The site on this target, a ribosomal subunit interface protein from candidate phyla bacteria, posed a mixed chemical problem: a binder had to cover a face of β-strands where an exposed tryptophan and a methionine lay among polar and charged side chains. All structures and binding effects described here were predicted, and none was measured.

Target sequence: MKINITANNIEVTEPLKAHIEERIHSLDKFLSKHDPDNVQTWVVVARTTNHHKHGDVYQAEINLRVGGDAFMAKAEGSDMRAVIDEVKDKVKAELIQHKDKNLRHSE

The starting design, an 82-residue minibinder: MTLREFLRFARQMAEYSPKFGLGLYGESLLYYEKKGEIDEDKIVESVLEKSKKKGLNVDEKQVREAVRDLVEAYYEAKREDQ

The two are predicted to dock like this:
Amino acid sequence: MKINITANNIEVTEPLKAHIEERIHSLDKFLSKHDPDNVQTWVVVARTTNHHKHGDVYQAEINLRVGGDAFMAKAEGSDMRAVIDEVKDKVKAELIQHKDKNLRHSE
Amino acid sequence: MTLREFLRFARQMAEYSPKFGLGLYGESLLYYEKKGEIDEDKIVESVLEKSKKKGLNVDEKQVREAVRDLVEAYYEAKREDQ
């Protein structure tokens, strides 16, 4: 799996990078029928300036491409690590739903 | 992955987050693909310009790496169609 991380208004420190990569790799078991070289993931992490809220708003997006399919999610919140966990869980749900749909159609 | 499947992926990327994040990469790639001018440097410049207009502070090295991988995926798909 190839993972691209880009950042908007936030520094991707080594701990943050490791957190992102660990969460993305937790999806590997839902992708095991695919050649790892055919899985590509683009991640954006971002911090926006506060207009009417206390503190920063953090955002994350994942676009995971496997074969001819794409799985996309985004999330936002007050804690970058929690936002990353949330967006990863959304992609996981899409992978599970896609797997279930494919099983019914393949039968 | 076929070229048609890759272009569908790029359109989904562009449409999902057109204002922010990954949408800029899909939009920029598709613009140059339609013109027959896929080129890493042109797409990087397009992403950086769009980011600046939207007030996004981005790291050019990260943008270039992401664009490079996207362009490589495009050419892999194009070779498969040959």
């Amino acid at each position: 799996m190839k993972i691209n991380i880009t950042a908007n208004n936030i520094e991707v420190t080594e701990p943050l990078k490791a957190h992102i990569e660990e969460r993305i790799h937790s999806l590997d078991k839902f992708l095991s029928k695919h050649d790892p070289d055919n899985v590509q993931t683009w991640v954006v992490v971002a911090r926006t300036t506060n207009h009417h809220k206390h503190g920063d708003v953090y955002q994350a997006e994942i676009n995971l491409r496997v074969g001819g399919d794409a799985f996309m999610a985004k999330a936002e919140g007050s804690d970058m690590r929690a936002v990353i966990d949330e967006v990863k869980d959304k992609v996981k749900a899409e992978l599970i739903q896609h797997k279930d749909k494919n099983l019914r159609h393949s039968e | 992955m076929t070229l048609r499947e890759f272009l569908r992926f790029a359109r989904q990327m562009a449409e999902y987050s057109p204002k922010f994040g990954l949408g800029l990469y899909g939009e920029s790639l598709l613009y140059y693909e339609k013109k027959g001018e896929i080129d890493e440097d042109k797409i990087v410049e397009s992403v950086l310009e769009k980011s600046k207009k939207k007030g996004l502070n981005v790291d050019e090295k990260q943008v270039r790496e992401a664009v490079r991988d996207l362009v490589e995926a495009y050419y892999e798909a194009k070779r498969e169609d040959q």

Residues below are the binder's unless marked as the target's. Initially F9 and M13 in helix 1, L22 in helix 2 and L70 in helix 4 surrounded target W42, while loop residues S17 and N57 hydrogen-bonded to target E61 and N9, respectively. Each variant was made from, and compared with, the baseline, meaning the best design up to that point.

S17->G + V58->I + E65->K was predicted to be harmful. S17 had bonded to target E61, whereas loop residue V58 only grazed target A7 and N8, and E65 in helix 4 only grazed target N4. The variant could not be placed reliably, but the missing serine hydroxyl was a plausible cause.

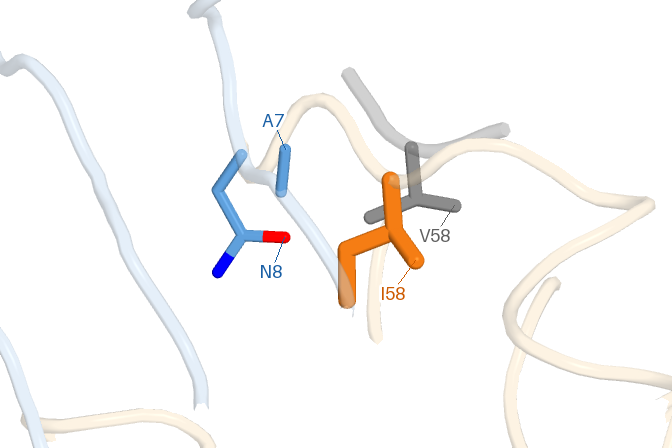
V58->I, overlaid on the earlier pose, with the old side chain in gray, the new one in orange and target A7 and N8 in blue. The close-ups each come from a single predicted structure, whose polar contacts are dashed; the text follows the consensus of the predictions, so the two can differ.

For F20->S + Y25->N + V58->F, the predicted effect was negative. Loop residue F20 had rested against target Q59, and Y25 in helix 2 had brushed target T6. With no dependable model of the complex, losing these rings could not be separated from adding one at position 58.

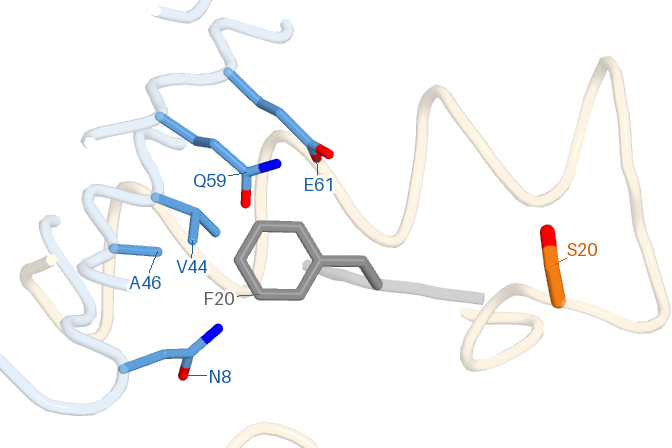
F20->S, overlaid on the earlier pose, near target V44, A46 and Q59.

L22->N was predicted to be helpful, and it became the baseline. Leucine had lain against target W42, V44, E61 and N63. Asparagine kept those neighbours and added a hydrogen bond to the backbone of target W42, so an amide of similar size probably suited this partly polar patch better. Elsewhere, Y25 gained a hydrogen bond to target T6, M13 reached target N63, and F9 traded target N63 for target M72.

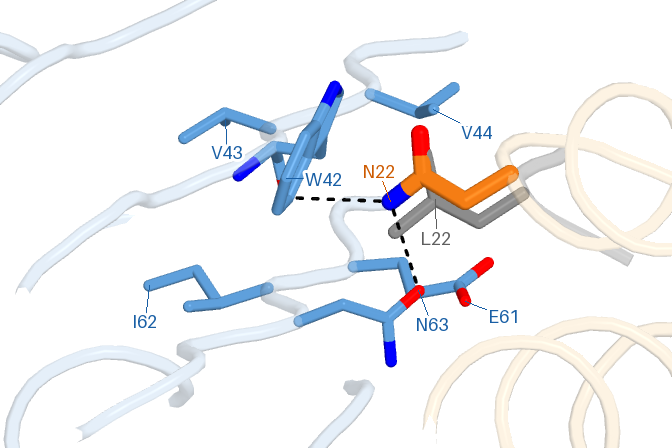
L22->N among target W42, V44, E61 and N63.

M13->P + L70->I + E72->R was predicted to be severely damaging. M13 and L70 had both touched target W42, and E72 in helix 4 had formed a salt bridge with target K2. No convincing binding mode remained. Proline may have disrupted helix 1, and arginine may have repelled the target lysine.

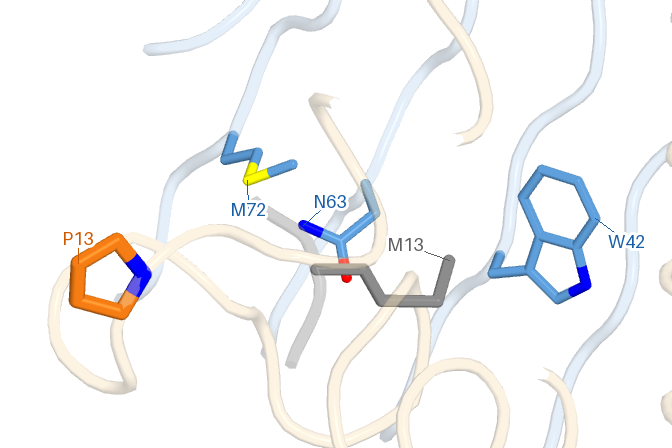
M13->P, overlaid on the earlier pose, beside target W42, N63 and M72.

The predicted effect of E5->H + M13->W + L70->I was negative. W13 still met target W42 and N63, and I70 still met target W42, while H5 in helix 1 lost the glutamate's faint touch on target G68. Although D69 gained a salt bridge to target K2, M1, N22 and Y25 lost their packing against target G67, W42 and T6, respectively. The reshaped side chains may have unsettled the surrounding fit.

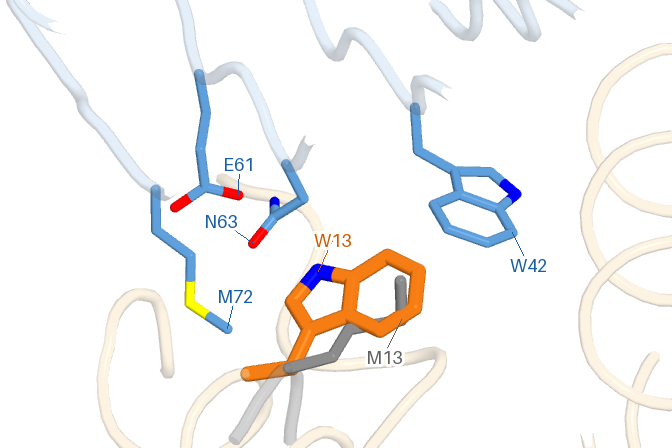
M13->W with target W42, E61, N63 and M72.

F20->Q was predicted to be harmless but no improvement, so the baseline stayed. The ring had by then been leaning on target A46, and glutamine found no lasting partner. D69 gained a salt bridge to target K2, while backbone hydrogen bonds from A66 to target N4 and from D69 to target Q40 disappeared. An aromatic residue here seemed dispensable.

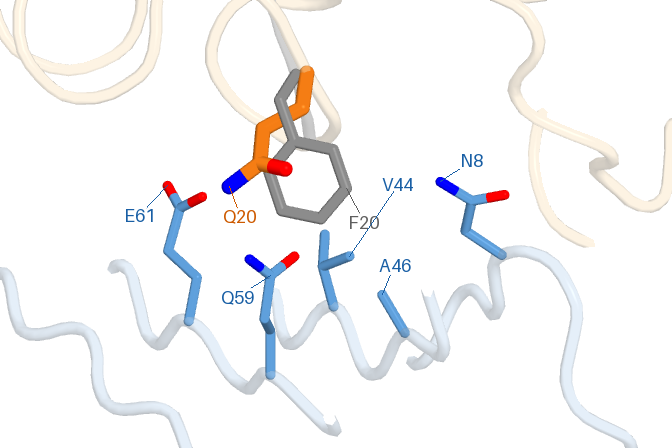
F20->Q near target V44, A46 and Q59.

E5->T + E65->S + A66->R was predicted to be very harmful. Both glutamates had been marginal contacts, but A66 in helix 4 had sat against target N4, its backbone bonding to target N4 and W42. The variant had no trustworthy placement, possibly because arginine could not fit where the helix approached so closely.

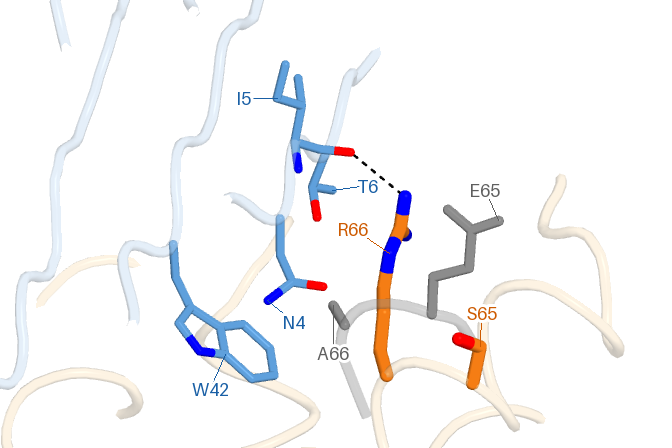
A66->R + E65->S facing target N4, T6 and W42.

F20->R + D69->S + A73->V was predicted to be advantageous, and all three swaps were carried forward. In helix 4, S69 kept the aspartate's hydrogen bond to target N4, added one to target K2 and touched target W42, though the backbone bond to target Q40 went. A turn along, V73 reached target R65, where alanine had only skimmed target Q40. R20 had no stable partner, and A66 lost its contacts with target N4. The gain therefore seemed to come from the helix 4 swaps, although neither was tested alone.

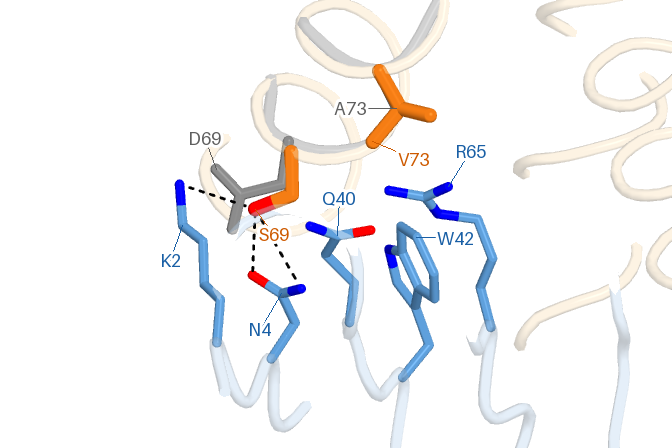
D69->S + A73->V with target K2, N4, Q40, W42 and R65.

N22->R + S69->D + L70->Q had a strongly negative predicted effect. N22 had been bonding to target N63 and the backbone of target W42, and L70 had covered that tryptophan. No credible complex emerged. Since earlier baselines had carried D69, the long arginine and the polar glutamine were the likelier causes.

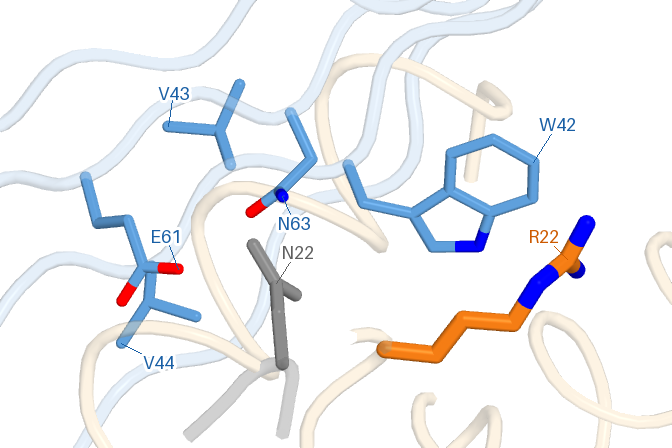
N22->R, overlaid on the earlier pose, among target W42, V44, E61 and N63.

F9->M + Y16->A + Y25->L had a strongly positive predicted effect and became the baseline. M9 kept the phenylalanine's contacts with target W42, R65 and A70 but released target M72. A16 in helix 1 gave up most of the tyrosine's contacts, retaining target M72 and a backbone hydrogen bond to target K74. L25 lay against target W42, whereas tyrosine had bonded to target T6. In addition, E5 settled against target G68 and the N22 backbone bonded to target E61. Replacing bulky rings may have let the helices seat better, but no single swap could be credited.

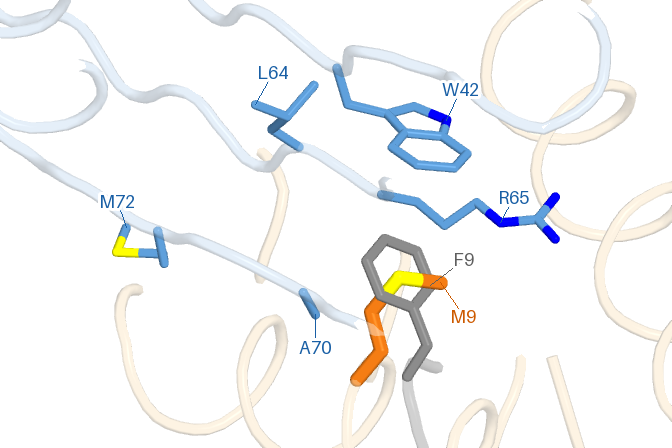
F9->M beside target W42, R65, A70 and M72.

L70->A was predicted to be highly damaging. Leucine had pressed against target W42, and shortening it was enough to leave the binder without a reliable placement. This lone swap suggested that hydrophobic bulk here was central to the interface.

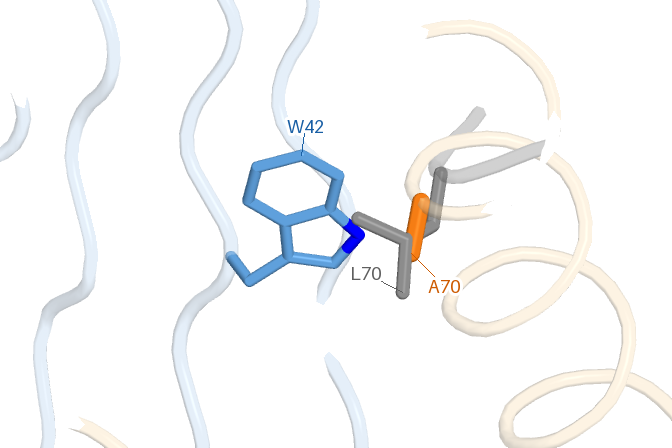
L70->A next to target W42.

For G23->E + N57->H + E65->T, the prediction was sharply negative. N57 had gripped target N9 through both backbone and side chain, G23 in helix 2 had just reached target E61, and E65 had remained peripheral. The bound arrangement became uncertain. Placing a glutamate beside the target's glutamate could have caused crowding and repulsion, and histidine could have disturbed the loop's bonds.

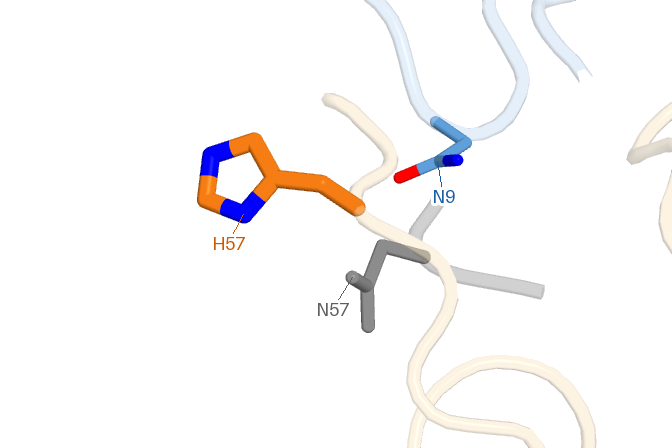
N57->H next to target N9.

N57->L + S69->Y + E76->W was predicted to do major harm. The swaps removed the amide that bonded to target N9, the small hydroxyl side chain that bonded to target N4, and a salt bridge from helix 4 to target R65. No clear complex was obtained, so the cost of exchanging polar partners for hydrophobic bulk remained an inference.

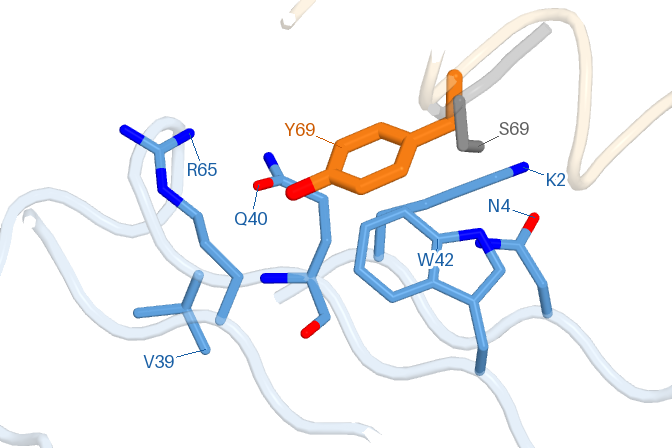
S69->Y, overlaid on the earlier pose, near target K2, N4, Q40 and W42.

E65->D was predicted to be tolerated, with essentially no change, and was not kept. Either acid made only glancing contact with target N4, as expected for a position at the rim of the interface.

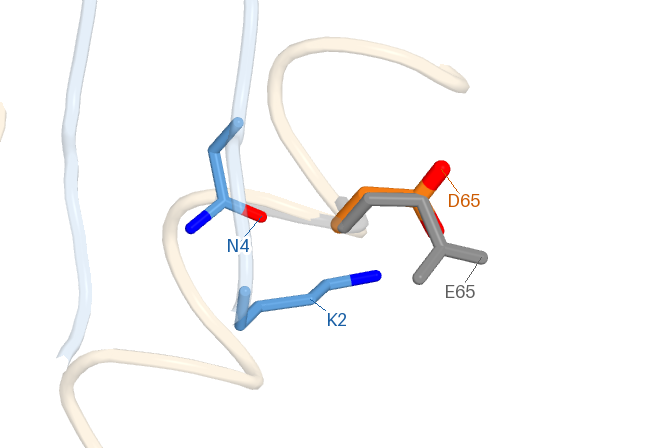
E65->D near target K2 and N4.

S17->G, on its own, was predicted to be harmful. The hydrogen bond to target E61 vanished, and glycine merely brushed target K74. An unfavourable approach between R20 and target K74, both positive, also went, but apparently did not compensate. This supported the earlier suspicion that the serine mattered, though added loop flexibility may have contributed.

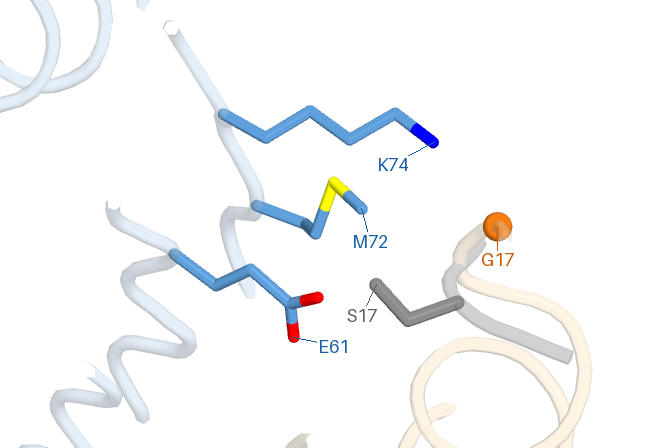
S17->G with target E61, M72 and K74.

R20->L + N57->I + Q62->W was predicted to be very damaging. L20 lost the hydrogen bond that arginine had by then formed with target Q59, and scarcely reached target N8. I57 preserved the backbone bonds to target N9 but lost the side-chain bond and packing. In helix 4, W62 lay across target I5, T6 and V12, without the glutamine's bond to the backbone of target A7. The new nonpolar contact seemed a poor substitute for those hydrogen bonds.

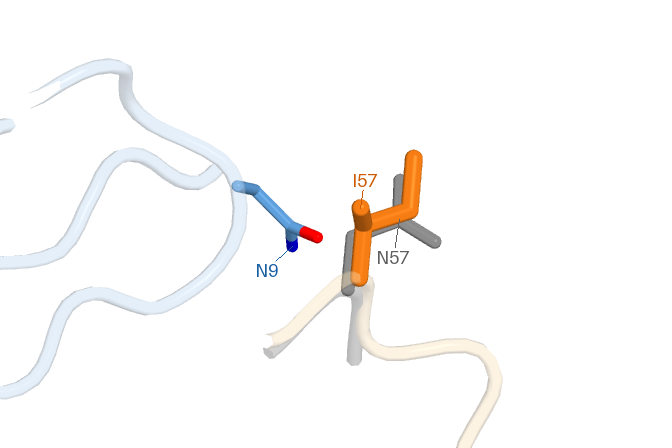
N57->I next to target N9.

A66->Y had a large negative predicted effect. The alanine backbone had been hydrogen-bonded to target W42, and with tyrosine no well-defined complex was found. Together with the arginine variant, this suggested little room for a large side chain.

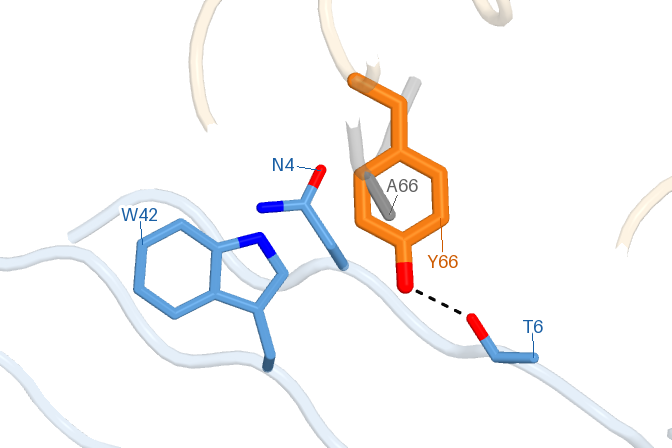
A66->Y facing target N4, T6 and W42.

The best design overall carried F9->M + Y16->A + F20->R + L22->N + Y25->L + D69->S + A73->V. It was predicted to be far better than the start, and its interface was modelled with confidence.

Final sequence: MTLREFLRMARQMAEASPKRGNGLLGESLLYYEKKGEIDEDKIVESVLEKSKKKGLNVDEKQVREAVRSLVEVYYEAKREDQ

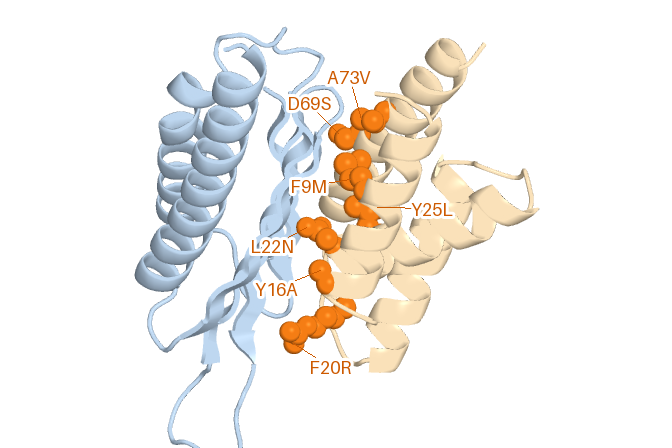
The final complex, with the target in pale blue, the binder in pale orange and side chains that differ from the start as orange spheres.

Taken together, the predictions favored a collar of medium-sized, nonaromatic hydrophobic side chains around target W42, supplied by M9, M13, L25 and L70, with the most direct evidence for L70. Around it they favored compact hydrogen-bonding residues: N22 for target N63 and the backbone of target W42, and S17 for target E61. Combined swaps gave less direct support to N57 at target N9, Q62 at the backbone of target A7, S69 at target N4, a small residue at 16, and V73 and E76 at target R65. Positions 20 and 65 showed some latitude. The changes to avoid, by these predictions, were shrinking L70, enlarging A66 and removing the S17 hydroxyl, and probably also putting proline in helix 1, adding charge at 22 or 23, or replacing the outer polar contacts with hydrophobic bulk.